The target is L-dopachrome isomerase from Strongyloidea.

Target sequence: MPVFQLSTNVSQSKVTPELLKQISSLVARILHKPESYVCVHVVADQSMTFAGTDDPCAVGSLKSIGGVGGSQNNSHAKALFALIKDHLEIEGNRMYIEFVDIGAGDIAYNGRTFA

Starting antibody Fv, with the heavy and light chains each numbered sequentially: VH: QVQLVQSGAEVKKPGSSVKVSCKASGGISSDSIFGWVRQAPGQGLEWVGSVYQMANDANYARKFQGRVTITADKSSNIAYMELTSLRFEDTAVYYCARYVKDEDSEDEDGGGTYKWVWGQGTTVTVSS VL: QSALTQPPSASGSPGQSVTISCTGTYNEIGPDNYVSWYQQHAGKVPKLMIFEDSKRPSGVPDRFSGSKSGNTASLTVSGLQAEDEADYYCSSYKPTDWKAVFGGGTKLTVL

The two are predicted to dock like this:
């Protein structure tokens, strides 16, 4: 049940429906999970700095019931950072992505948790 | 270390139904996939369908849509395949499989890798 | 029907290399799909030889190798031995929709 969220100072004009679809497909592929349970949320035009400057930057998270943690997060980061750089032109040294392993009882869908 | 144990052989008449079970054990998470594959005598391997255990959400090969139901129980780690309106050509060995993380390998960036672990097979014979 | 195309047979002499191809459409073999290879001796359960296109399970000799390029996956068996005589199946799995497809199989003969 992956949720990818990204906040960025990059313009809304660069956050296209195609980008959201590509993030969704990538998240499903790298986590080996059904895409129909993937949620992608990108928030553009935000007031942000990184290292004290307002050059392009981002902060985000990938939350999932399993499939995150340990060394596998480096593989996830490589894929996510590459896609975001390609479409939003944000350098890897100006972005954080947090990985969060969620318990099945701590996320709800269609009125119930997955527990 | 993941092991799959299937229910025993079945002999069925044409027009009847069969329900095969598959119990998974060893380090199992409910967020995994069960698959079902069959092999008729002298024939190749054929995907029947798969179910996402956590949501009990199944996909089927077009050939079997309308005759097959695949389910999984989140708490017991048991998957079921039910095939209805049996025909002589449904005589086959039916395998379950589970998509699991391989603990012995990683990709070059340290990421997890995944493989299919198979059950022993269940012979279903359709005979009058 | 299988959607992946394999040659129905292949052969080689002991010590040689043989390559078995597996071809599909872009949606069957491409960047979003993971290819596996199975070895099946007569009357036995299929054994996983390659997963995720090129990875070997523990206990599979390194003379078995897999690759994927474009819409074609390949299994190469080097240093061919008599016990390698078997049927070989490719499969492709797409995690995004949890669907799979198998190739028709290749009978490998060791001469």
């Amino acid at each position: 049940m992956p949720v990818f969220q990204l906040s960025t100072n990059v313009s809304q004009s660069k956050v296209t429906p195609e980008l959201l679809k590509q993030i969704s497909s990538l998240v499903a592929r790298i986590l080996h999970k059904p895409e129909s349970y993937v949620c992608v949320h990108v928030v553009a035009d935000q007031s942000m700095t990184f290292a004290g400057t307002d050059d392009p930057c981002a902060v985000g998270s990938l939350k999932s019931i399993g499939g995150v943690g340990g060394s596998q997060n480096n593989s996830h980061a490589k894929a996510l950072f590459a896609l975001i750089k390609d479409h939003l032109e944000i350098e890897g040294n100006r972005m954080y992505i947090e990985f969060v392993d969620i318990g099945a009882g701590d996320i709800a869908y269609n009125g119930r948790t997955f527990a | 270390q993941v092991q799959l144990v299937q229910s025993g052989a079945e002999v069925k008449k044409p027009g009847s139904s069969v329900k095969v079970s598959c119990k998974a054990s060893g380090g199992i998470s409910s967020d995994s996939i069960f698959g079902w594959v069959r092999q008729a005598p002298g024939q190749g391997l054929e995907w029947v369908g798969s179910v996402y255990q956590m949501a009990n959400d199944a996909n089927y090969a077009r050939k079997f849509q309308g005759r097959v139901t695949i389910t999984a129980d989140k708490s017991s780690n048991i998957a079921y395949m039910e095939l209805t309106s049996l025909r002589f050509e449904d005589t086959a060995v039916y395998y379950c499989a589970r998509y699991v993380k391989d603990e012995d390998s990683e990709d070059e960036d340290g990421g997890g890798t995944y493989k299919w672990v198979w059950g022993q097979g269940t012979t279903v014979t359709v005979s009058s | 029907q299988s959607a992946l195309t394999q040659p129905p047979s292949a052969s080689g002499s002991p010590g040689q290399s043989v390559t078995i191809s597996c071809t599909g459409t872009y949606n069957e073999i491409g960047p979003d799909n993971y290819v596996s290879w199975y070895q099946q001796h007569a009357g036995k359960v299929p054994k996983l030889m390659i997963f995720e296109d090129s990875k070997r399970p523990s206990g599979v000799p390194d003379r078995f190798s897999g690759s994927k390029s474009g819409n074609t996956a390949s299994l190469t068996v080097s240093g061919l031995q008599a016990e390698d005589e078997a049927d070989y199946y490719c499969s492709s799995y797409k995690p995004t929709d949890w669907k799979a497809v198998f190739g028709g199989g290749t009978k490998l003969t060791v001469l």

All structures and binding outcomes described here come from computational prediction, and none has been measured.

## Step 1: heavy G111E

The mutation heavy G111E, in CDR-H3, leaves predicted affinity essentially unchanged and is not kept. The glycine only grazes target S71, Q72 and S75, whereas the glutamate packs against S75. However, heavy E106 loses its hydrogen bond to target S71, and heavy G110 loses its backbone bonds to S71 and Q72, so gain and losses may cancel.

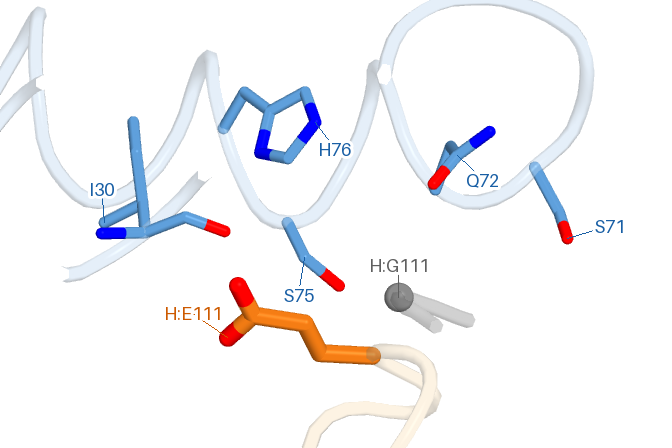
Heavy G111E near target S71, Q72 and S75, with the old side chain in gray, the new one in orange and target residues in blue. These views use one predicted model apiece and draw its polar contacts as dashes; the discussion ignores those that don't recur across predictions.

## Step 2: light P31D

With light P31D, in CDR-L1, predicted affinity is about the same, and the starting design stands. Proline and aspartate both make only marginal contact with target R29. The new charge complements the arginine, but the side chain may be too short to form a salt bridge.

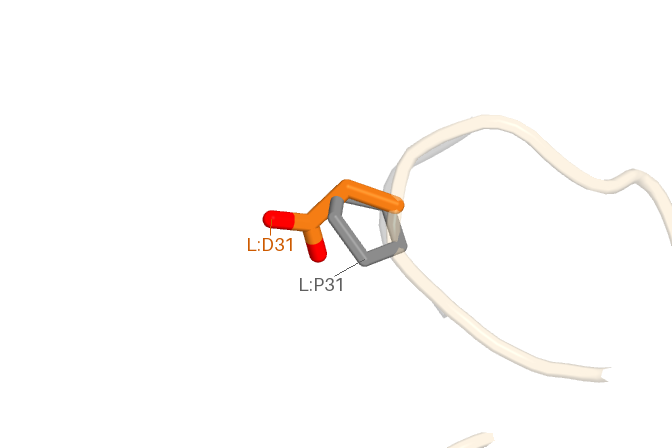
Light P31D, with no target residue close enough to be drawn.

## Step 3: heavy G110T, G112I and Y114D, light D32N

Combining heavy G110T, G112I and Y114D with light D32N gives much lower predicted affinity. In the starting design, the heavy G110 backbone bonds to target S71 and Q72, heavy G112 brushes H32 and Q72, heavy Y114 packs against H32, and light D32 forms a salt bridge with R29. The variant cannot be placed reliably on the target. Stiffening the loop, removing a ring and neutralizing a charge could each contribute.

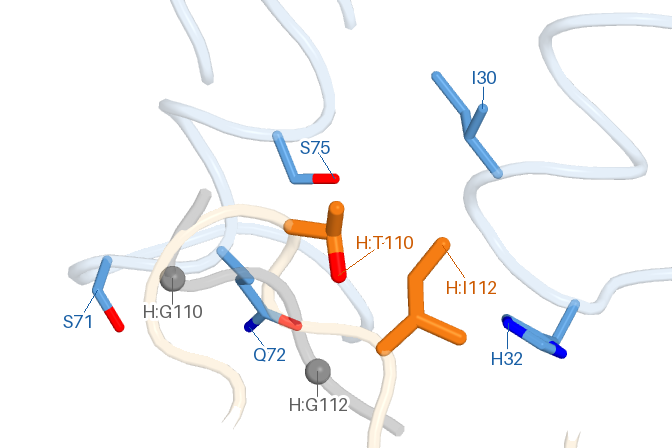
Heavy G110T and G112I near target H32, S71 and Q72, with the variant laid onto the earlier design's pose.

## Step 4: heavy Y99D

Heavy Y99D alone makes predicted affinity far lower. This CDR-H3 tyrosine both packs against target H32 and hydrogen bonds to it, and with aspartate the model finds no dependable binding arrangement. A short, charged side chain probably cannot replace the ring's surface or the reach of its hydroxyl.

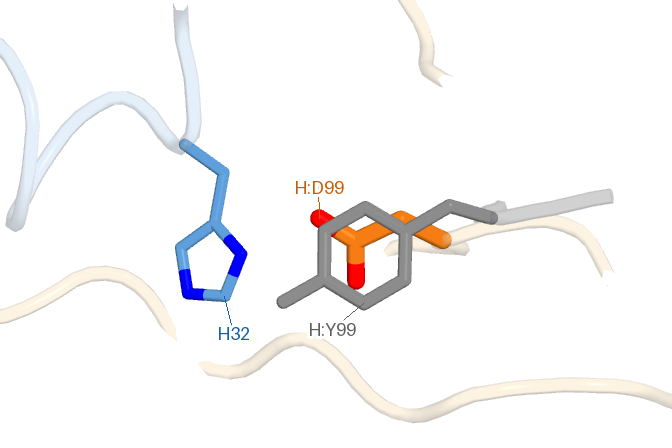
Heavy Y99D beside target H32.

## Step 5: heavy G111W

Predicted affinity is lower with heavy G111W. The glycine lies at the edge of contact with target S71, Q72 and S75, while the tryptophan variant has no trustworthy pose. Since glutamate is tolerated here, the likely difficulty is fitting a large, rigid ring against the target helix.

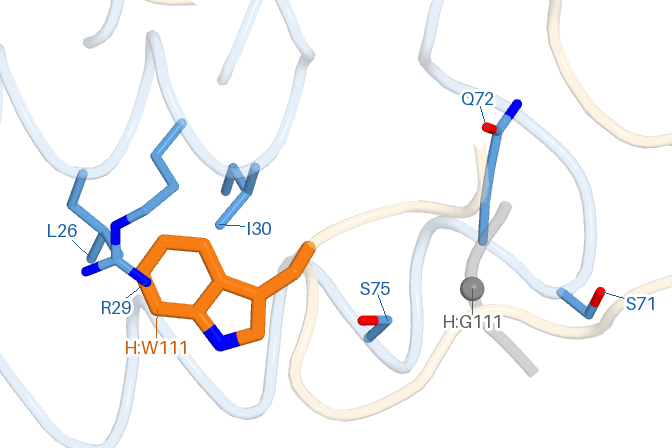
Heavy G111W near target R29, I30, S71, Q72 and S75, with the variant laid onto the earlier design's pose.

## Step 6: heavy Y52L, D57E, D107Q and G111P

Heavy Y52L, D57E, D107Q and G111P together yield much lower predicted affinity. In CDR-H2, heavy Y52 originally packs against target M1, P34 and Y37, and heavy D57 hydrogen bonds to Y37. In CDR-H3, heavy D107 bonds to target S75, which heavy G111 also skims. The variant's placement is uncertain, and the loss could arise from reduced aromatic packing, displaced hydrogen bonds or the proline's constraint on the loop.

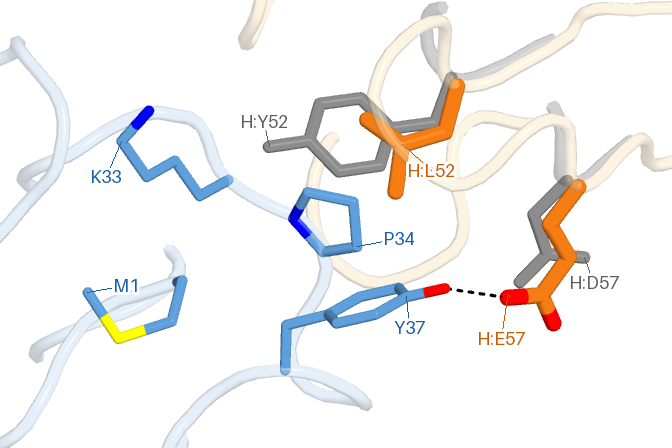
Heavy Y52L and D57E near target M1, K33, P34 and Y37.

## Step 7: heavy I33L, A55F, Y99Q and E108Y

The set heavy I33L, A55F, Y99Q and E108Y results in lower predicted affinity. Beforehand, heavy I33 lightly contacts target P34, heavy A55 rests against Y37, heavy Y99 engages H32 and heavy E108 pairs with K78. No reliable pose emerges afterwards. Losing the tyrosine is a plausible cause given step 4, although crowding by the phenylalanine or loss of the salt bridge may also matter.

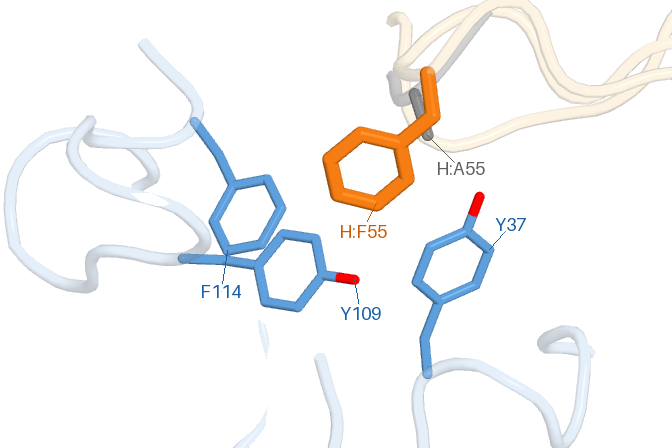
Heavy A55F near target Y37, Y109 and F114.

## Step 8: light Y34F and T96K

Light Y34F and T96K give higher predicted affinity, and this variant becomes the best design so far. In CDR-L3, lysine gives up the threonine's packing against target A28 but keeps the backbone hydrogen bond to E35, adding packing and a salt bridge with that glutamate. In CDR-L1, phenylalanine retains the tyrosine's contact with target H32 and also meets R29, against which light D32 no longer packs. The new charge pair is an attractive explanation, though this step does not separate the two mutations.

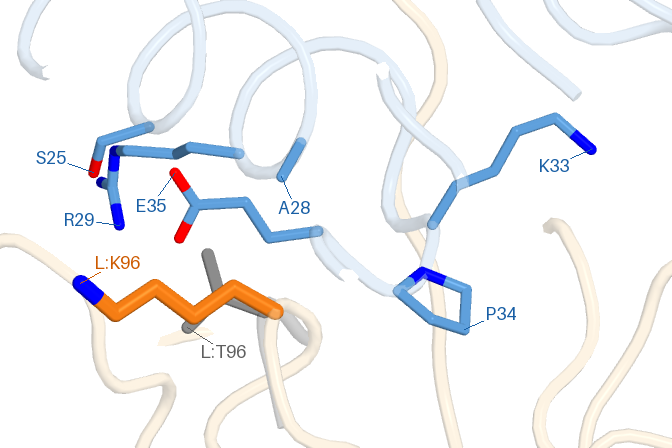
Light T96K near target S25, A28, R29 and E35.

## Step 9: light W98F

Predicted affinity is higher with light W98F, which is carried forward. Both rings pack against target P34 from CDR-L3, and light F34 loses its packing on target R29. The contacts do not explain the improvement, although they show that a smaller aromatic residue can still cover the proline.

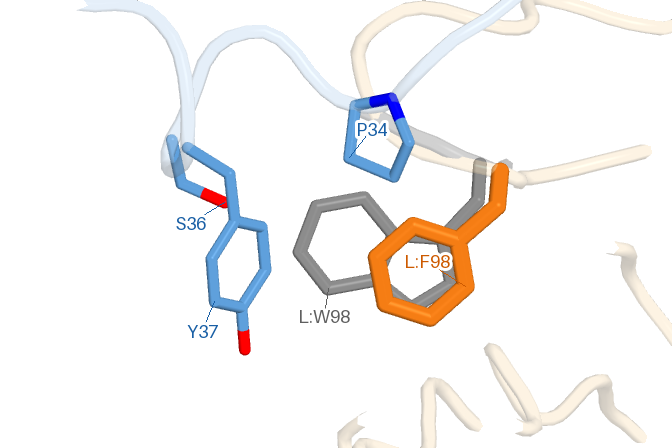
Light W98F near target P34, S36 and Y37.

## Step 10: heavy Y52A and light D32K

Pairing heavy Y52A with light D32K leaves predicted affinity far lower than in the best design so far. Alanine removes the ring that lies against target M1, P34 and Y37, while lysine puts a positive charge where aspartate pairs with target R29. The variant has no well-defined pose, and either lost packing or charge repulsion could be responsible.

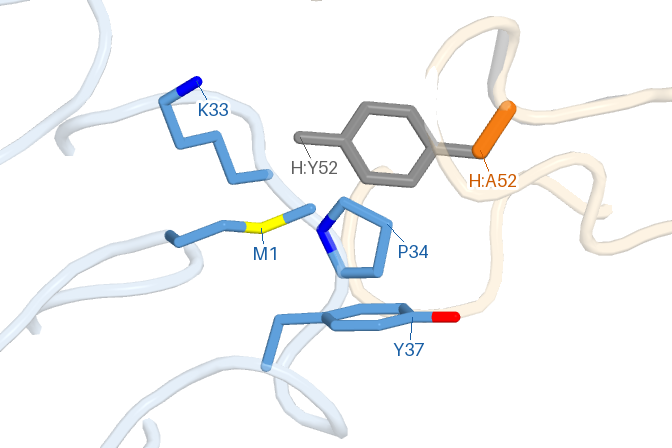
Heavy Y52A near target M1, P34 and Y37, with the variant laid onto the earlier design's pose.

## Step 11: heavy E103D, G112P and T113Y, light P31E

With heavy E103D, G112P and T113Y and light P31E, predicted affinity is higher, and all four enter the best design so far. Light E31 packs against target R29 and forms a salt bridge with it, suggesting that glutamate has the reach that aspartate lacks in step 2. Heavy P112 packs against target Q72, which the glycine only grazes, and may also steady the loop. Heavy positions 103 and 113 make no consistent target contact before or after, and heavy D109 loses its packing against target K78. The gain cannot be assigned to any one mutation.

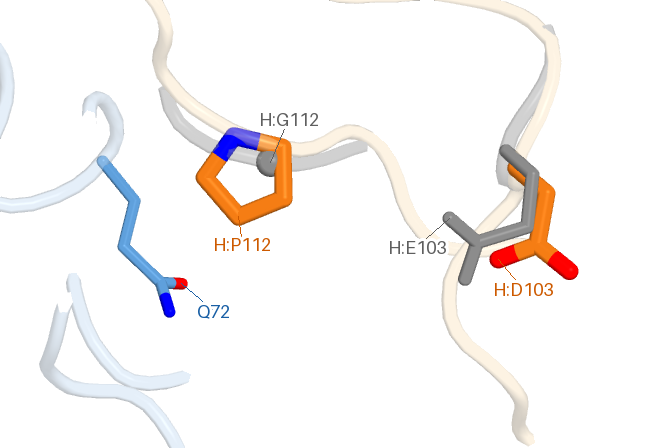
Heavy G112P and E103D, with target Q72.

## Step 12: light K96L

The single mutation light K96L produces much lower predicted affinity. Leucine keeps the backbone bond to target E35 and packs against S25, A28, R29 and E35, but it cannot make the lysine's salt bridge to E35 or the hydrogen bond that the lysine by now donates to S25. Elsewhere, heavy Y99 and G110 lose their hydrogen bonds to target H32 and S71, while light E52 and heavy G111 gain bonds to H32 and S75. Broader hydrophobic contact appears to be a poor substitute for a well-placed positive charge.

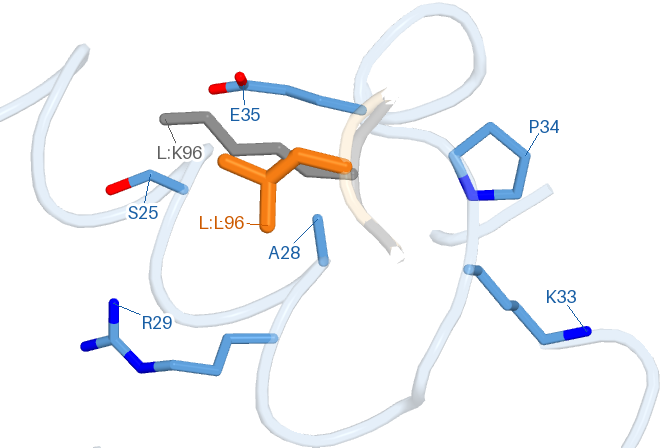
Light K96L near target S25, A28, R29 and E35.

## Step 13: heavy D109K and light F34S

Heavy D109K with light F34S gives lower predicted affinity. The aspartate packs against target N74 and S75 and pairs with K78, and the phenylalanine lies against target H32. Neither replacement holds a steady contact, plausibly because lysine is repelled by K78 and serine is too small. The hydrogen bonds from heavy D107 and G110 to target S75 and S71 also disappear, although heavy G111 gains one to S75.

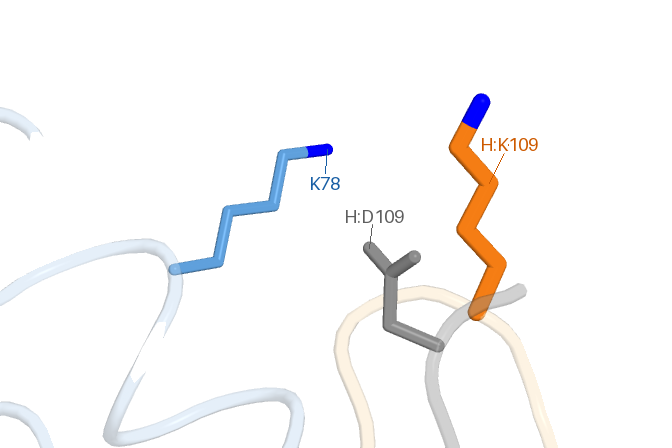
Heavy D109K near target K78, with the old binder laid onto the new pose.

## Step 14: heavy G111E, P112S and Y113S, light K96T

Predicted affinity is lower for the combination of heavy G111E, P112S and Y113S with light K96T. Threonine restores packing against target A28 but forfeits the E35 salt bridge and S25 hydrogen bond, consistent with the preference for lysine in step 12. Heavy S112 hydrogen bonds to target Q72 in place of the proline's packing, heavy E111 only brushes S75, and heavy position 113 still has no steady contact. Heavy D107, D109 and G110 also lose contacts with target S75 or S71, so the CDR-H3 mutations may share responsibility.

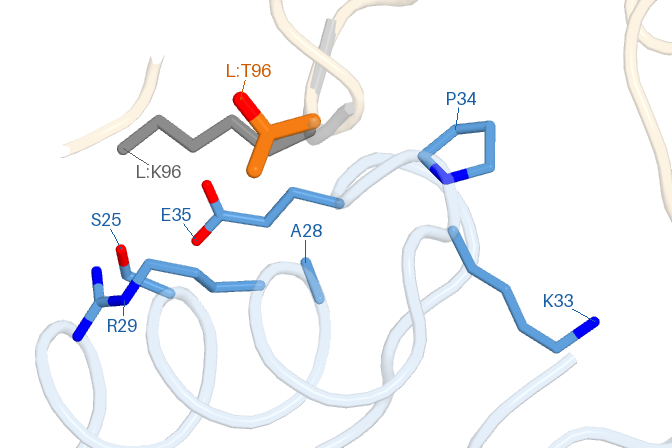
Light K96T near target S25, A28, R29 and E35.

## Step 15: heavy D57L and Y114K

Heavy D57L and Y114K together leave predicted affinity far lower. Leucine still packs against target Y37 but lacks the aspartate's hydrogen bond, and lysine contacts target H32 without the tyrosine's ring. Heavy Y99, D107 and G110 lose their hydrogen bonds to target H32, S75 and S71, while light E52 gains one to H32. Retained packing seems insufficient when the polar contacts around it are disturbed.

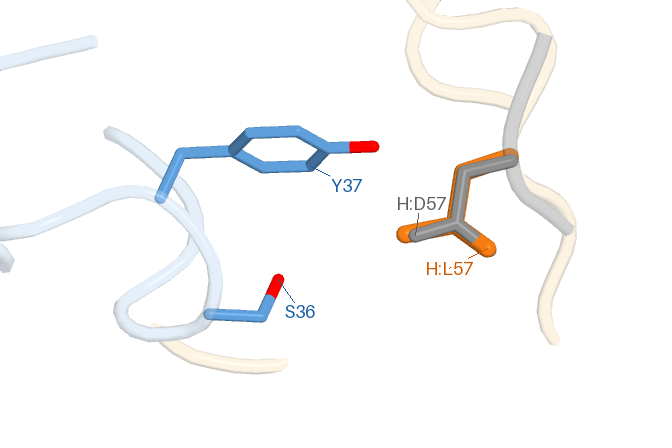
Heavy D57L near target S36 and Y37.

## The resulting design and the target's preferences

The best design overall is that of step 11, carrying heavy E103D, G112P and T113Y and light P31E, Y34F, T96K and W98F. Its predicted affinity is far higher than that of the starting design, and its modelled interface is moderately confident.

Final sequence: VH: QVQLVQSGAEVKKPGSSVKVSCKASGGISSDSIFGWVRQAPGQGLEWVGSVYQMANDANYARKFQGRVTITADKSSNIAYMELTSLRFEDTAVYYCARYVKDDDSEDEDGGPYYKWVWGQGTTVTVSS VL: QSALTQPPSASGSPGQSVTISCTGTYNEIGEDNFVSWYQQHAGKVPKLMIFEDSKRPSGVPDRFSGSKSGNTASLTVSGLQAEDEADYYCSSYKPKDFKAVFGGGTKLTVL

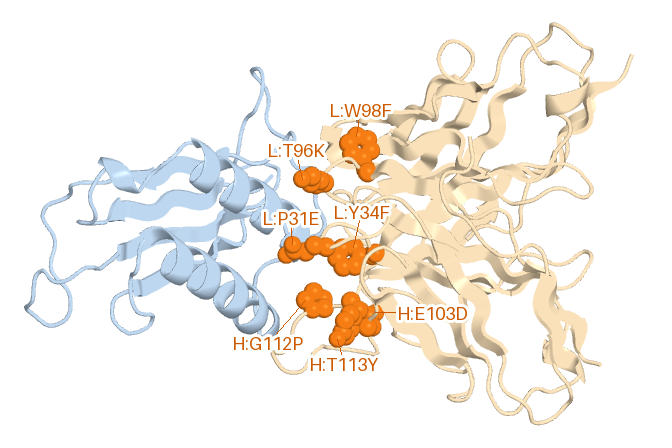
The whole final complex, with the target in pale blue, the binder in pale orange and side chains that differ from the start as orange spheres.

The predictions favor aromatic side chains around the target loop from H32 to Y37. Heavy Y99, heavy Y114 and light F34 meet H32, while heavy Y52 and light F98 cover P34. Heavy D57 hydrogen bonds to target Y37, and heavy M54 supplies hydrophobic contact with I65 and F114.

The favored design also matches the target's charges, with light K96 opposite E35, light E31 and D32 opposite R29, heavy D31 opposite K33 and heavy D109 opposite K78. Along the target helix from S71 to S75, it uses hydrogen bonds from heavy D107 and the heavy G110 backbone, together with packing by heavy P112.

Single mutations give the firmest guidance: the predictions favor phenylalanine over tryptophan at light 98 and disfavor aspartate at heavy 99, leucine at light 96 and tryptophan at heavy 111. Combined mutations suggest, less certainly, avoiding positive charges opposite target R29 and K78 and retaining the rings at heavy 52, heavy 114 and light 34.